Client: Which surface of the target does the binder cover?

Consultant: The target is a Leptospira histidine kinase, possibly just one domain. The nanobody covers an exposed strand edge, the loop before it and part of a neighboring helix. Structures and outcomes here are all computed predictions, with nothing measured in a lab.

Client: These are my sequences.

Target: MRPALRSGQTTGESNDVLRESQNRLRAVALLHEILYESKDLSLISFELYVKKLTDALFQIYQVNREKVSLELNIQEGKVKAEIGMNLALIINELITNSLKHGLANSESGSIRVHFTKENDILILEVSDSGNGLPEESIRKRNPSSLGLSLVESLAKQIGGKINFINQEGACVQLRFPVSA

Starting nanobody, numbered sequentially: DVQLVESGGGLVQAGGSLRVSCAASGRISSNLLIGWFRQAPGKEREFVAAISWALNILYYADSVKGRFTISRDSAKNTVYLQMNSLKPEDTAVYYCAAYDENDDNSYNYESDYGYWGQGTQVTVSS

What do N56V and D103E do together?

Consultant: In the binder's CDR2, Asn56 hydrogen-bonds to the target backbone at Arg65, Val68 and Leu70; in CDR3, Asp103 rests against target Leu48. The variant scores below the starting design, with no reliable pose. Valine lacks a hydrogen-bonding side chain, a plausible cause, though either mutation could be responsible.

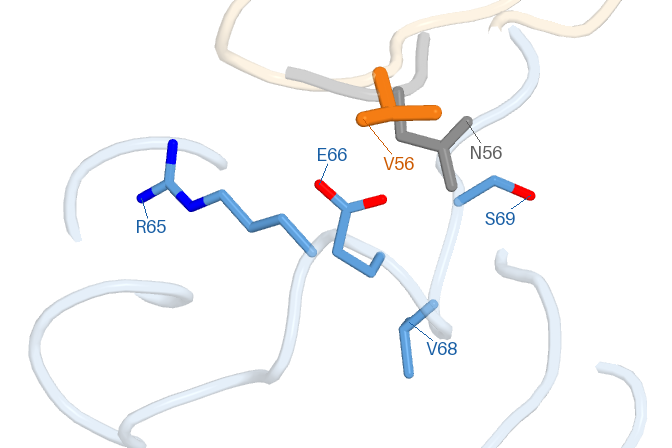
N56V near target Arg65, Glu66, Val68 and Ser69, with the old side chain gray, the new orange and the target blue. Here and below, any dashes link polar atoms that lie close in one sampled model; the text follows the consensus of the predictions, so the two can differ.

Client: What about A54F with L55Y?

Consultant: In CDR2, Ala54 grazes target Arg65 and Leu55 lies against it. Predicted binding is far weaker. The binder cannot be placed confidently; two aromatic rings may crowd this spot.

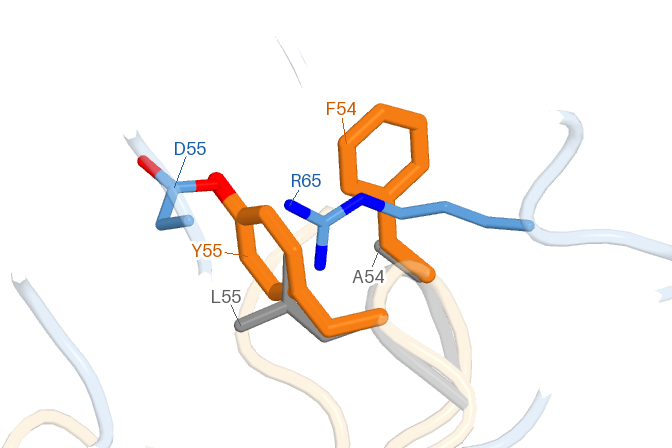
A54F and L55Y laid onto the earlier pose, near target Asp55 and Arg65.

Client: And N102Y?

Consultant: Asn102, in CDR3, has no lasting target contact. The calculation strongly disfavors the mutation. No dependable pose emerges, and the contacts do not explain why.

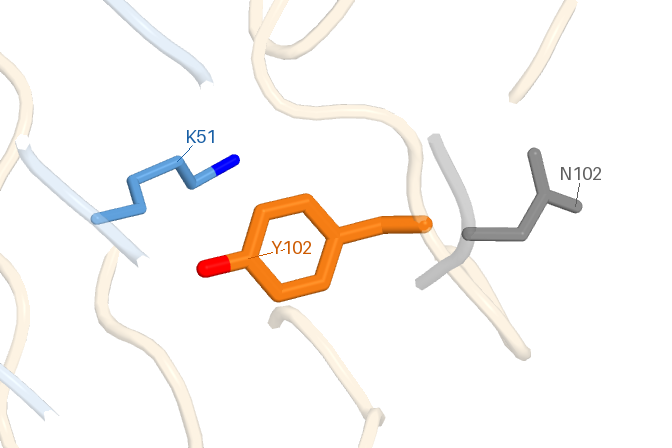
N102Y laid onto the earlier pose, near target Lys51.

Client: How does L55Y fare with I57Y?

Consultant: Leu55 touches target Arg65, while CDR2's Ile57 nestles against target Lys51, Leu70 and Leu72. This variant scores far below the start. Its placement is uncertain; the tyrosines may be too bulky, but neither is tested alone.

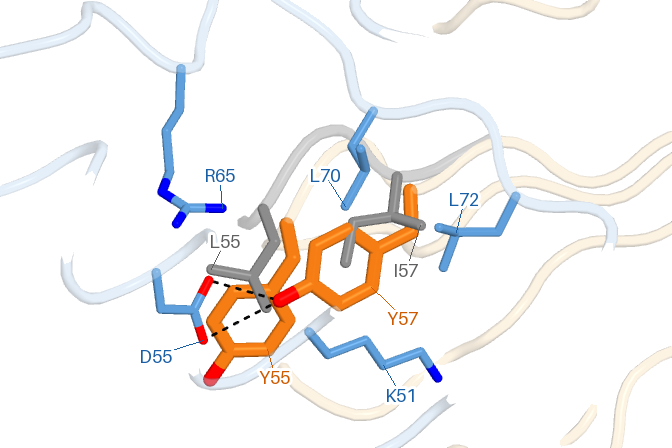
L55Y and I57Y near target Lys51, Asp55, Arg65, Leu70 and Leu72.

Client: What happens with Y109A and D112E?

Consultant: Both sit in CDR3 without steady target contacts. The pair is favored by the calculation and becomes the working design. The new residues make no steady contacts either, so any effect is presumably indirect, perhaps through loop shape.

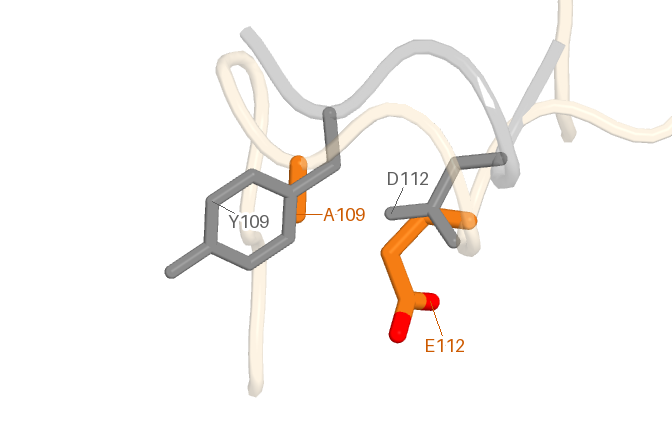
Y109A and D112E, with no target residue close enough to draw.

Client: Suppose we add A54S and N105S?

Consultant: Ala54 brushes target Arg65, and CDR3's Asn105 brushes target Glu47 and Lys51. Predicted binding is stronger, so both carry forward. Ser54 still only grazes Arg65, Ser105 has no steady partner, and binder Ile57 loses target Lys51. None of that explains the gain.

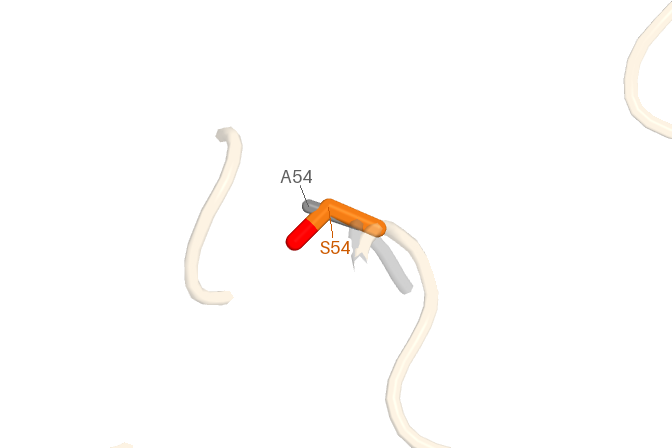
A54S, with no target residue close enough to draw.

Client: What does L55K do?

Consultant: Leu55 leans on target Arg65 and makes a backbone hydrogen bond to it. The variant scores above the working design and replaces it. Lys55 keeps both contacts and adds packing and a salt bridge with target Asp55. Its long chain probably stands in for leucine while its charged tip reaches the acid.

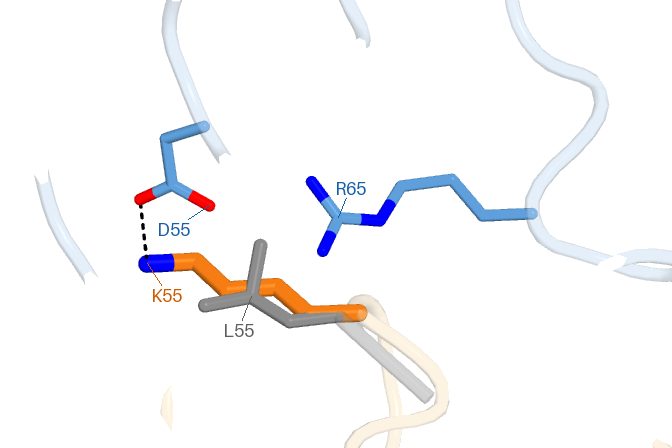
L55K near target Asp55 and Arg65.

Client: And K55R with L58P?

Consultant: Lys55 holds that salt bridge. CDR2's Leu58 lies over target Ser69 and Glu71, pairing backbone to backbone with Leu70 and Leu72. Predicted binding drops sharply, and no trustworthy pose remains. Proline lacks a backbone NH and likely breaks the strand pairing, so arginine cannot be judged separately.

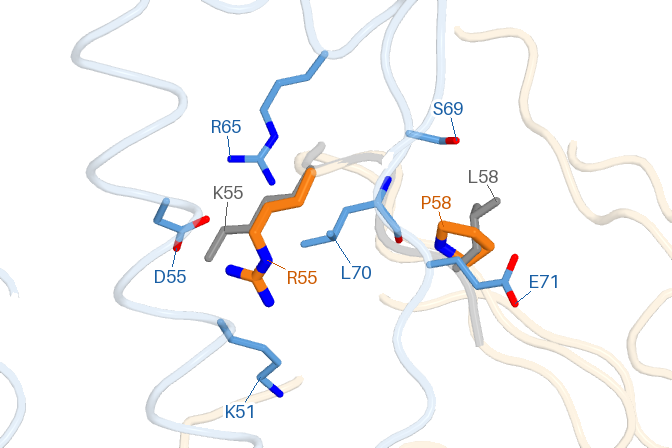
K55R and L58P laid onto the earlier pose, near target Lys51, Asp55, Arg65, Ser69, Leu70 and Glu71.

Client: How about L58W with D103T?

Consultant: Leu58 pairs with the target strand, while Asp103 touches target Leu48 and now forms a salt bridge with Lys52. The combination is heavily disfavored, leaving the pose unresolved. Tryptophan may crowd the strand, and threonine gives up the charge; either could matter.

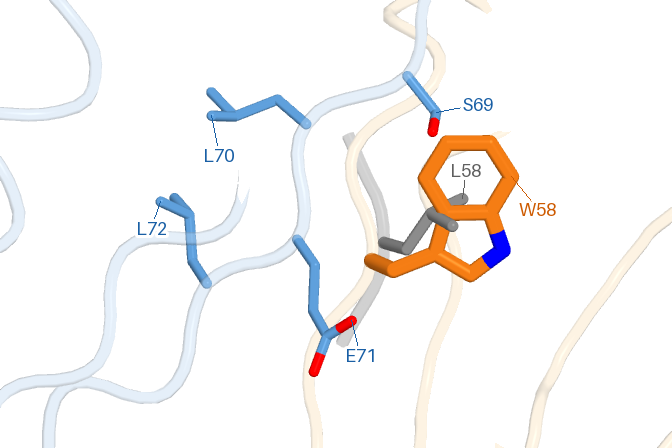
L58W near target Ser69, Leu70, Glu71 and Leu72.

Client: What if we revert with S54A and K55L?

Consultant: Ser54 skims target Arg65; Lys55 engages both Arg65 and Asp55. The variant scores below the working design. Ala54 and Leu55 keep the Arg65 contacts, but the salt bridge disappears, probably the main cost. Binder Asp103 also comes near the like-charged target Glu37.

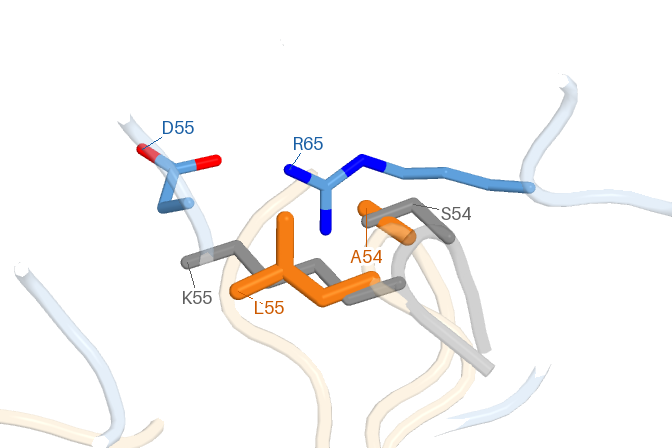
S54A and K55L near target Asp55 and Arg65.

Client: And S54A with E101P?

Consultant: Ser54 has only its light Arg65 contact, while CDR3's Glu101 forms a salt bridge with target Lys51. Predicted binding is weaker. Ala54 keeps the light contact, but Pro101 has no steady partner, suggesting a cost from the lost charge pair or a stiffened loop.

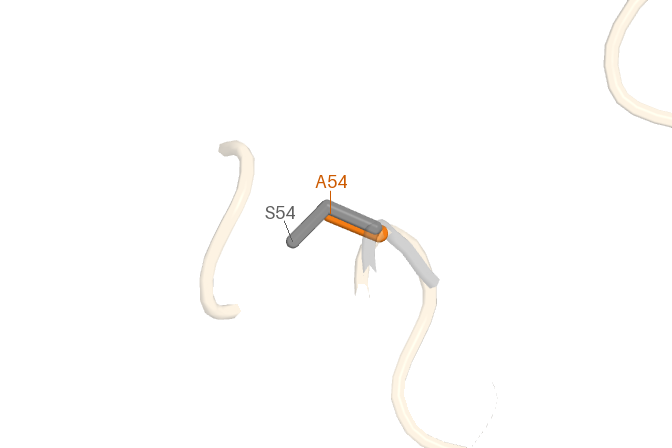
S54A, with no target residue close enough to draw.

Client: What does I57G do?

Consultant: Ile57 sits against target Leu70 and Leu72. This scores far below the working design, with no credible pose. Glycine presumably removes hydrophobic packing and loosens the paired strand.

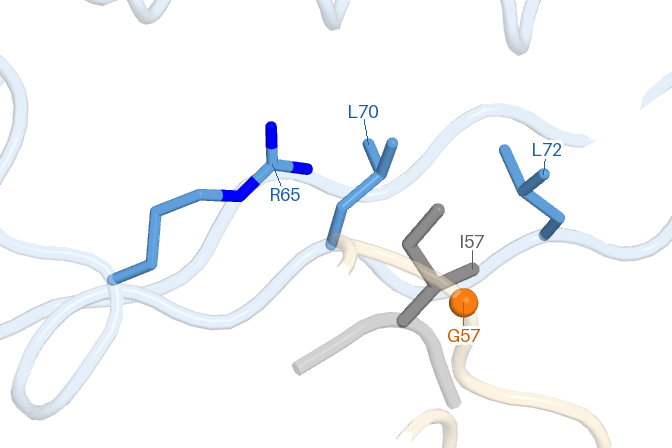
I57G laid onto the earlier pose, near target Arg65, Leu70 and Leu72.

Client: And I57D?

Consultant: It replaces the same isoleucine on those two leucines. The calculation disfavors it by a wide margin. Asp57 still touches Leu70 and gains a salt bridge with target Arg65, but loses Leu72 and approaches the like-charged target Asp55. Elsewhere, binder Asn56 and Ser74 lose hydrogen bonds to target Val68 and Glu66, while binder Asp62 and Tyr107 gain others to target Asn73 and Ile74. A charge seems poorly suited to this hydrophobic spot.

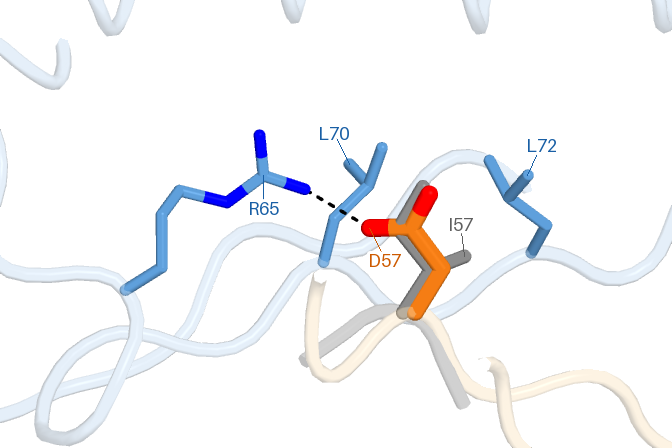
I57D near target Arg65, Leu70 and Leu72.

Client: What about S54A alone?

Consultant: Ser54 just reaches target Arg65. Predicted binding is essentially unchanged, and the working design stays. Alanine makes the same faint contact, so the hydroxyl seems dispensable. That points to K55L and E101P in the earlier losses, and suggests N105S supplied the gain it shared with A54S.

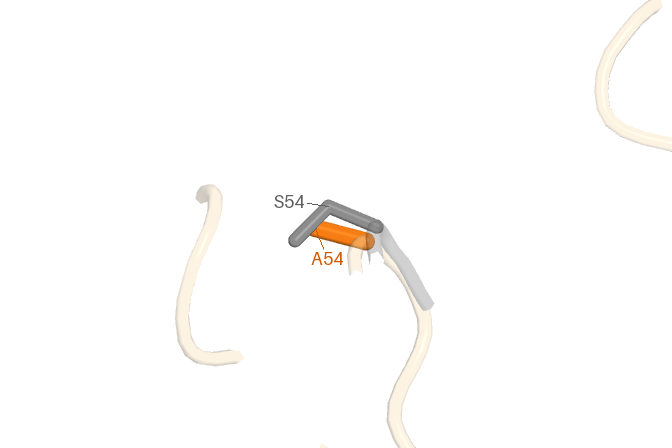
S54A, with no target residue close enough to draw.

Client: And W53F with S54G?

Consultant: CDR2's Trp53 has no steady target contact, and Ser54 only its glancing one. The variant scores below the working design. Neither new residue holds a target contact; a smaller ring or a flexible glycine may leave CDR2 less well supported.

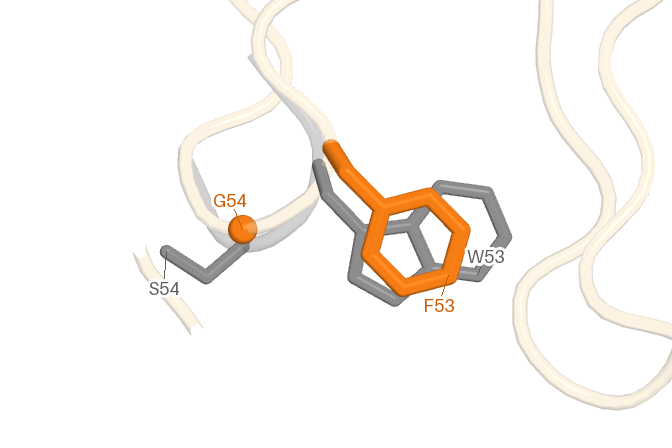
W53F and S54G, with no target residue close enough to draw.

Client: Which design is best overall?

Consultant: The one carrying A54S, L55K, N105S, Y109A and D112E. It scores far above the start, with a confidently predicted interface.

Final nanobody: DVQLVESGGGLVQAGGSLRVSCAASGRISSNLLIGWFRQAPGKEREFVAAISWSKNILYYADSVKGRFTISRDSAKNTVYLQMNSLKPEDTAVYYCAAYDENDDSSYNAESEYGYWGQGTQVTVSS

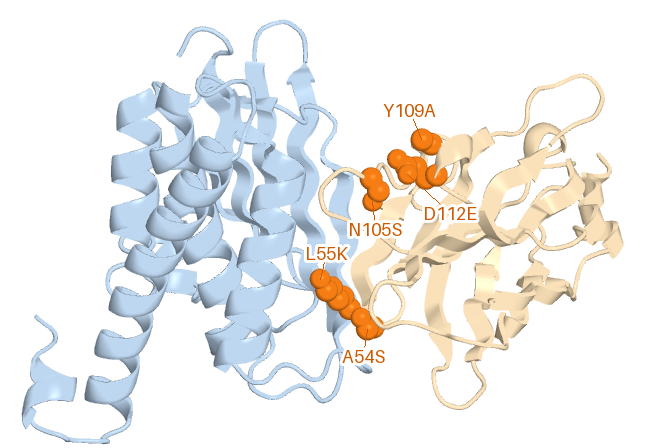
The final complex, target pale blue and binder pale orange, with side chains that differ from the start as orange spheres.

Client: So what does this target want from a binder?

Consultant: The predictions favor a CDR2 that pairs its backbone with target Leu70 and Leu72 through binder positions 56 and 58. They favor lysine at 55 to reach target Asp55, and a medium-sized hydrophobic side chain, isoleucine, at 57. Keep hydrogen-bonding Asn56 and Leu58, though both are changed only alongside other mutations, and a small alanine or serine at 54.

Around that core, the modelled interface pairs acidic binder Glu101 and Asp103 with target Lys51 and Lys52. Binder Tyr59, Tyr60 and Tyr107 add packing, and framework Arg72 and Ser74 hold target Glu66, all untested by mutation.

The predictions argue against glycine or aspartate at 57, tyrosine at 102, and variants that put proline at 58 or 101 or new aromatic bulk across 54 to 58.